# Editing a minibinder against a DUF2513 domain-containing protein

The target was a DUF2513 domain-containing protein from Lactobacillaceae.

Target sequence: MYLNQDCVRDCLKFIESDLAFGHFLHLSDFLESDNLNGYSEQDIKYTLMKLSETNFLHSTPTIIENNLIAFSTGMLTWNGHKFLDTIRDPEVWSKTKKVTNHLESVSISLLSEIGSKVITNMIDKNL

Starting binder: DRELLESLKFAVLILDDLARDALERGDREEYAEAKRHLRRVARAAERVERRVEREERRSGGHSQ

Structure prediction before any mutation:
């Protein structure tokens, strides 16, 4: 199963926008969100499972028989905010996907690093 | 296919920079992942570049 990169970005944006301070978001919040209604349940679940493996969220997945049956998350970590800020700009995101579209499988870690290098490249060209 | 070549060359540039940084940090897992992708993309770029060069020879005999 391949990572849906747009779903990663949209899940992070959803957490940033919809999570009130001192609260948690749960799996049902992601599955029922209008912001994420363009993604299948499988895409959302896979994305959350992979995000739970990063230091971008303080999250708690419950995985039984290779399926995400429950999920909760607090706010984005500083690393999560930094990653989202990197890829928030549509031009940066478009260029990041130009790189990853040539690749067969991209981890979230690699996606983050590609985004950072795309920004550096854009800054250098504008100098 | 100049657009495709440009896109592939951009990907090579980014992946090469990532691989170098990962090597300097000693991050062997990231280095291996970046190098795997770099080899595949660089090979694709080389193939497309040769095709572009052939097309330019036929169209006027000269790259500009």
């Amino acid at each position: 199963m391949y990572l849906n990169q747009d779903c990663v970005r949209d899940c992070l944006k959803f957490i940033e926008s919809d999570l009130a301070f001192g609260h948690f978001l749960h799996l049902s919040d992601f599955l029922e969100s209008d912001n994420l209604n363009g993604y299948s349940e499988q895409d959302i679940k896979y994305t959350l499972m992979k995000l739970s493996e990063t230091n971008f969220l303080h999250s708690t997945p419950t995985i039984i028989e290779n399926n995400l049956i429950a999920f909760s998350t607090g706010m984005l970590t500083w690393n999560g905010h930094k990653f989202l800020d990197t890829i928030r700009d549509p031009e940066v995101w478009s260029k990041t996907k130009k790189v990853t579209n040539h690749l067969e499988s991209v981890s979230i870690s690699l996606l983050s690093e590609i985004g950072s290098k795309v920004i550096t490249n854009m800054i250098d060209k504008n100098l | 296919d100049r657009e495709l070549l440009e896109s592939l060359k951009f990907a090579v540039l980014i992946l090469d920079d990532l691989a170098r940084d990962a090597l300097e940090r000693g991050d062997r897992e990231e280095y291996a992942e970046a190098k795997r992708h770099l080899r595949r993309v660089a090979r694709a770029a080389e193939r497309v570049e040769r095709r572009v060069e052939r097309e330019e020879r036929r169209s006027g005999g000269h790259s500009q």

All structures and outcomes here were computed rather than measured, with each effect reflecting how a predicted interface was rated.

## 1. H37I

The first mutant, H37I, ranked far worse than the starting design. His37, on the binder's second helix, had rested against target Leu103 and formed a hydrogen bond to the backbone of target Ser105. Isoleucine kept the Leu103 contact, but its side chain cannot hydrogen-bond. Binder Leu15 and Glu33 also lost their contacts with target Leu103 and Leu110, respectively, suggesting that the histidine helped seat both helices.

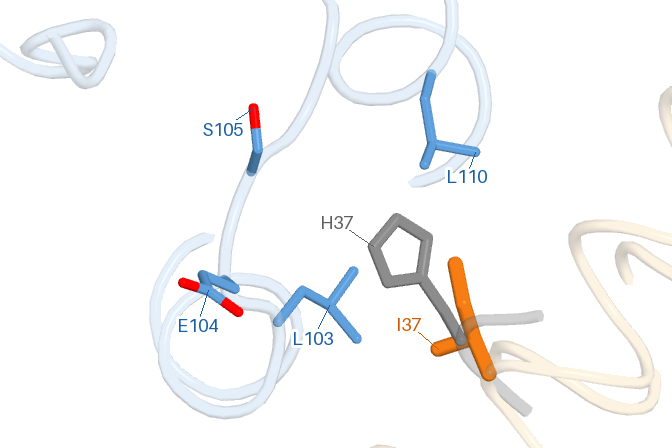
H37I beside target Leu103, Ser105 and Leu110, with the old side chain in gray, the new one in orange and target residues in blue. Here and below, any dashes link polar atoms that lie close in one sampled model; a bond that most other predictions lack is treated as absent in the text.

## 2. L18M

L18M was predicted to be tolerated, without a gain, so the starting design remained the incumbent. Leu18, on the binder's first helix, had touched target Leu110, Glu113 and Ile114. Methionine reached Ile114 and Lys117, while binder Leu15 parted from target Leu103. A flexible hydrophobic side chain of similar size apparently offered an equivalent fit.

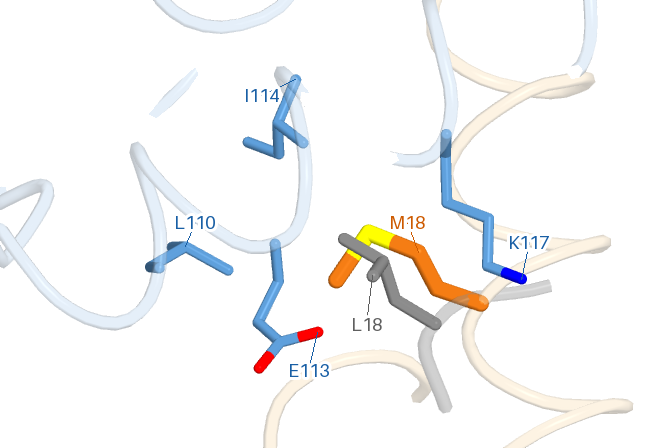
L18M with target Leu110, Glu113, Ile114 and Lys117.

## 3. F10I

The F10I edit brought a predicted loss. From the first helix, the phenylalanine ring had covered target Lys95, Val99 and Val118. Isoleucine made no lasting contact, and binder Ile14 lost touch with Val99 too. Being hydrophobic was seemingly not enough without the ring's reach.

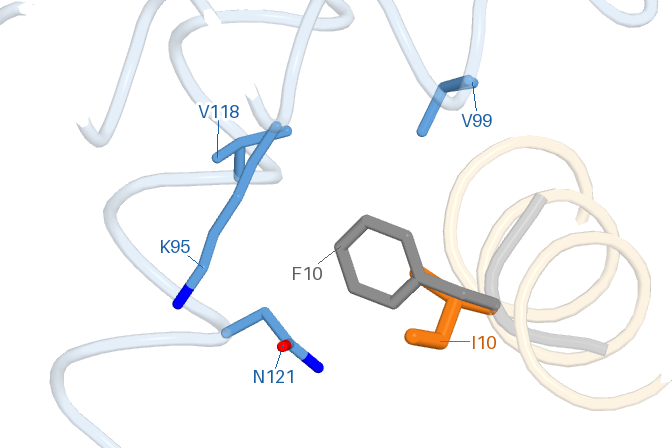
F10I with target Lys95, Val99, Val118 and Asn121.

## 4. E33W

E33W scored about level with the incumbent and was not kept. Glu33, on the binder's second helix, had hydrogen-bonded to target Ser107 and leaned on target Leu110. Tryptophan gave up the bond and lay against target Leu103 and Leu110. Other contacts appeared, including a salt bridge from binder Arg25 to target Glu113, but they added up to no advantage.

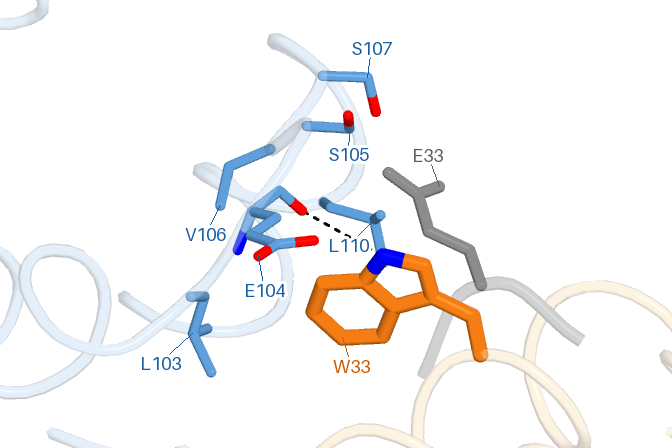
E33W with the target stretch from Leu103 to Ser107, plus Leu110.

## 5. E33A

At the same position, E33A was predicted to be harmless, and the incumbent stayed. Alanine had no stable contact with the target, although binder Arg40 now nestled against target Glu104. Since both a very large and a very small replacement were tolerated, the hydrogen bond to Ser107 probably contributed little.

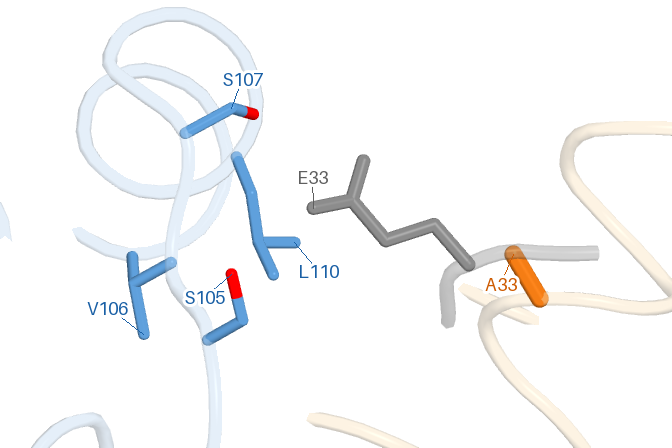
E33A with target Ser105, Val106, Ser107 and Leu110.

## 6. E30L

The E30L mutant ranked better and became the incumbent. Glu30, on the binder's second helix, had pressed its negative charge close to that of target Glu113. Leucine preserved the contact without the charge. Binder Arg25 also formed a salt bridge with Glu113, while binder Leu18 lost target Ile114. Relief of repulsion is the likelier explanation, since the same bridge had appeared with E33W without a gain.

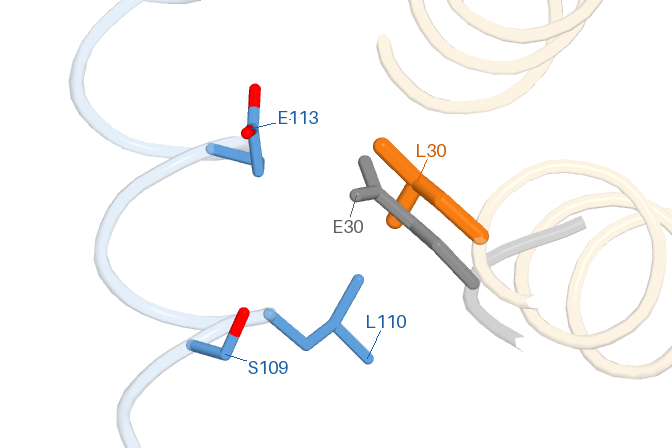
E30L with target Ser109, Leu110 and Glu113.

## 7. S7Y

Added on top of E30L, S7Y was predicted to be severely damaging. Ser7, early in the binder's first helix, had touched target Lys98 and hydrogen-bonded to target His102. Tyrosine stayed against Lys98 and bonded to it instead, and binder His37 picked up target Glu104. The loss suggests that a short side chain placing its hydroxyl at His102 suited this spot much better than a bulky ring.

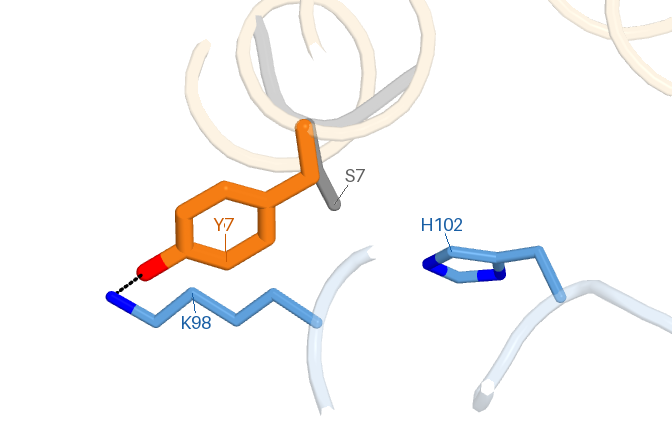
S7Y with target Lys98 and His102.

## 8. L18Y

L18Y scored far below the incumbent. With E30L in place, binder Leu18 had lain against target Glu113 and Lys117. Tyrosine contacted target Leu110 and Glu113, and binder Leu30 lost its own contact with Glu113. The rigid ring may have crowded the patch where both binder helices met the target.

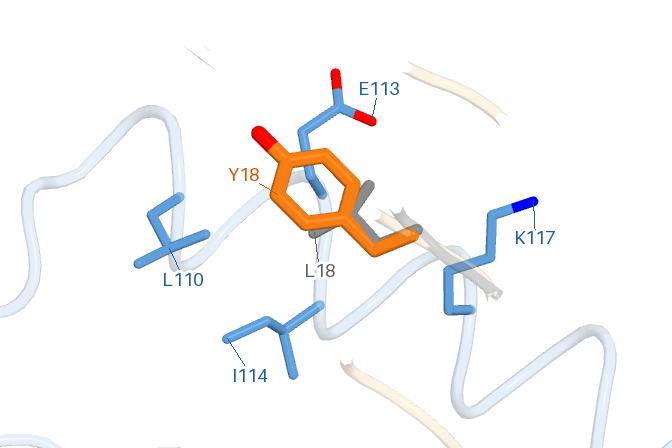
L18Y with target Leu110, Glu113, Ile114 and Lys117.

## 9. R25Y

The ranking hardly moved with R25Y, and the edit was not carried forward. Arg25, on the binder's first helix, had formed the salt bridge with target Glu113, whereas tyrosine found no steady partner. The bridge thus looked dispensable, supporting the idea that E30L helped mainly by removing an unfavorable charge.

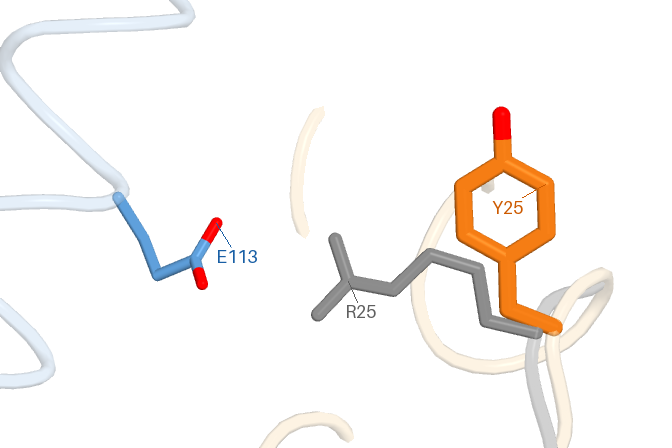
R25Y with target Glu113.

## 10. D17E

D17E gave neither a predicted gain nor a loss, leaving the incumbent in place. Asp17, on the binder's first helix, had rested on target Lys117. Glutamate, with the same charge and one more carbon, only grazed the lysine, so close contact here appeared unimportant.

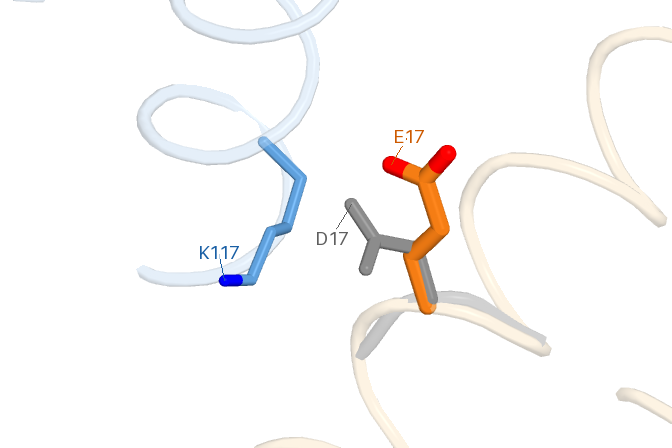
D17E with target Lys117.

## 11. D21Y

The D21Y mutant ranked alongside the incumbent without replacing it. Asp21, a helical turn beyond binder Asp17, had made a salt bridge with target Lys117. Tyrosine kept contact but lost the charge pairing. Either the ring lying against the lysine compensated, or the bridge was worth little, as is common near solvent.

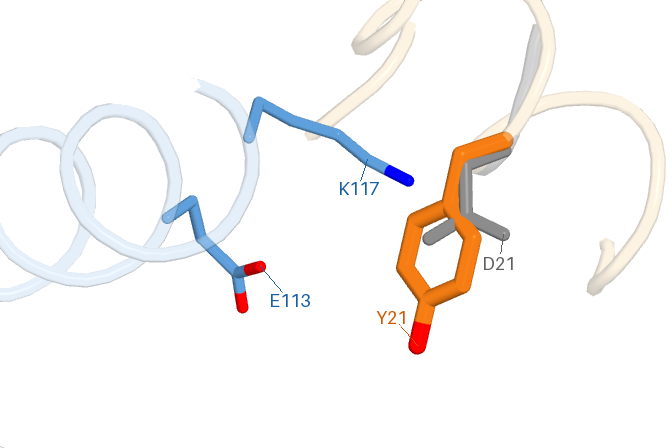
D21Y with target Glu113 and Lys117.

## 12. L15A

L15A was predicted to be harmful. Leu15, on the binder's first helix, had made a hydrophobic contact with target Leu103 that alanine was too short to maintain. Binder Val41 gained a contact with target His102, and binder Asp21 came near the like charge of target Glu113. Because L18M had shed the same Leu103 contact harmlessly, the cost may have come from losing the leucine's bulk more generally.

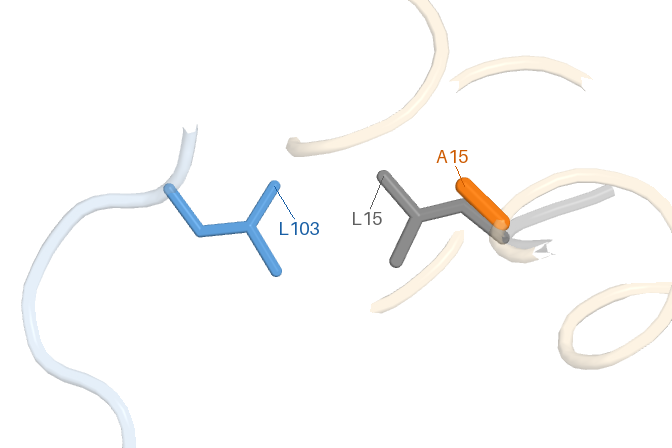
L15A with target Leu103.

## 13. L18W

With L18W, the design ranked worse. Tryptophan spread over target Leu110, Glu113 and Ile114 and hydrogen-bonded to Glu113, giving up leucine's contact with Lys117. Binder Ile14 and Leu15 gained target Ile114 and Val99, respectively. However, binder Leu15, Leu30 and Glu33 lost target Leu103, Glu113 and Leu110, in that order. Like tyrosine, the large ring seemed to make its contacts at its neighbors' expense.

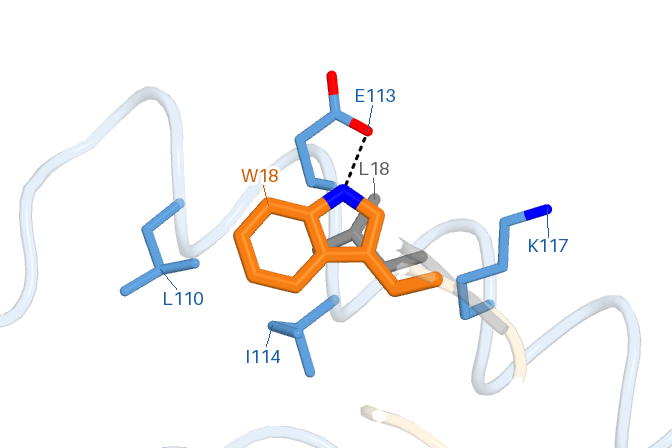
L18W with target Leu110, Glu113, Ile114 and Lys117.

## 14. L18A

L18A scored above the incumbent and was carried forward with E30L. Alanine kept only the contact with target Glu113, dropping Lys117, but binder Ile14 and Leu15 both now reached target Ile114. The gain came even though binder Asp21 approached the like-charged Glu113. A small residue plausibly let the first helix settle closer, which fits the series: similarly sized methionine was neutral, and both aromatics ranked worse.

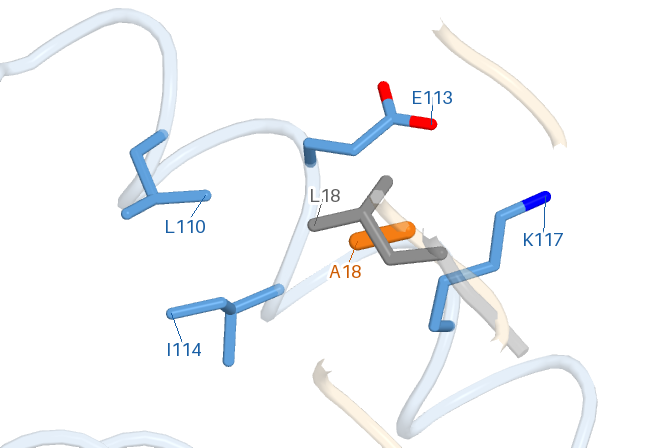
L18A with target Leu110, Glu113, Ile114 and Lys117.

## 15. D17M

In the new incumbent, D17M was predicted to be tolerated but was not retained. Methionine preserved the aspartate's contact with target Lys117 and extended to target Thr120. Together with D17E, this suggested that position 17 was permissive about both charge and length.

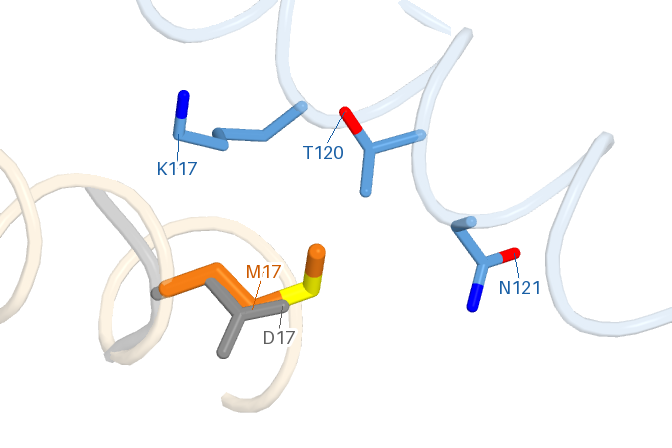
D17M with target Lys117, Thr120 and Asn121.

## 16. S59G

S59G ranked about the same, and the incumbent stood. Position 59 lay at the far end of the binder's second helix, where neither serine nor glycine engaged the target. Glycine tends to loosen helices, but that probably mattered little so near the terminus.

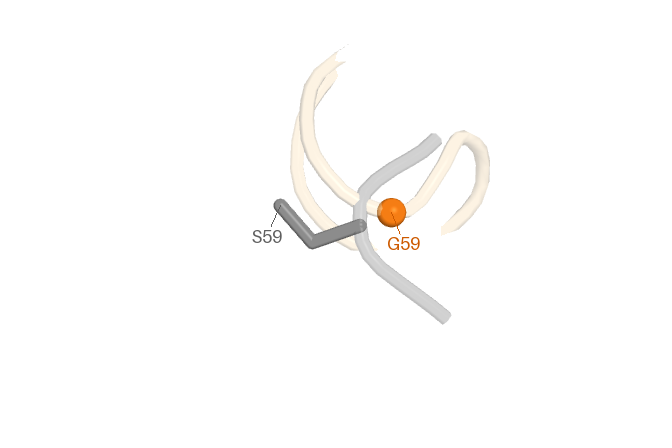
S59G, with no target residue near enough to be drawn.

## The final design and what this target wants

The best design overall carried E30L and L18A. It ranked far better than the start, and its interface was predicted with confidence.

Final binder: DRELLESLKFAVLILDDAARDALERGDRELYAEAKRHLRRVARAAERVERRVEREERRSGGHSQ

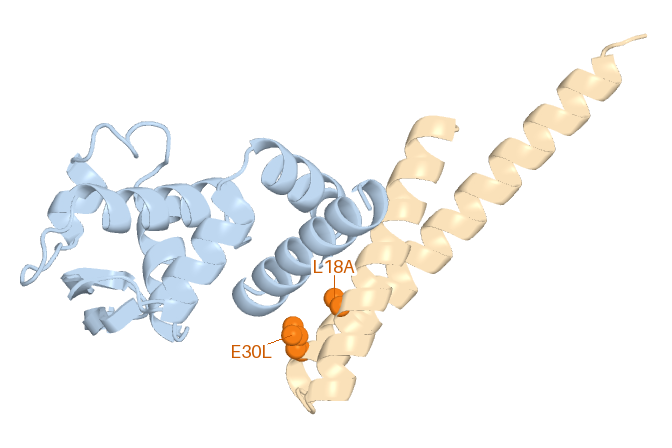
The final complex, with the target in pale blue, the binder in pale orange and the side chains changed by L18A and E30L as orange spheres.

The predictions favor a hydrophobic face on the binder's first helix: a large ring such as Phe10 against target Lys95 and Val99, and a full-sized aliphatic residue such as Leu15 against target Leu103 and Ile114. Binder Leu8, Ala11 and Ile14 completed that face but were never edited. At position 18 they favor a small side chain, apparently so that its neighbors can reach the target, and at position 30 an uncharged one such as leucine beside target Glu113.

They also favor keeping two hydrogen bonds, from binder Ser7 to target His102 and from binder His37 to the backbone of target Ser105, although each position was tested with just one replacement. Binder positions 17, 21, 25 and 33 accepted changes despite touching the target.

The choices predicted to be damaging, and so worth avoiding, were aromatics at binder position 18, a bulky ring at 7, a side chain unable to hydrogen-bond at 37, shorter residues at 10 or 15, and a negative charge at 30.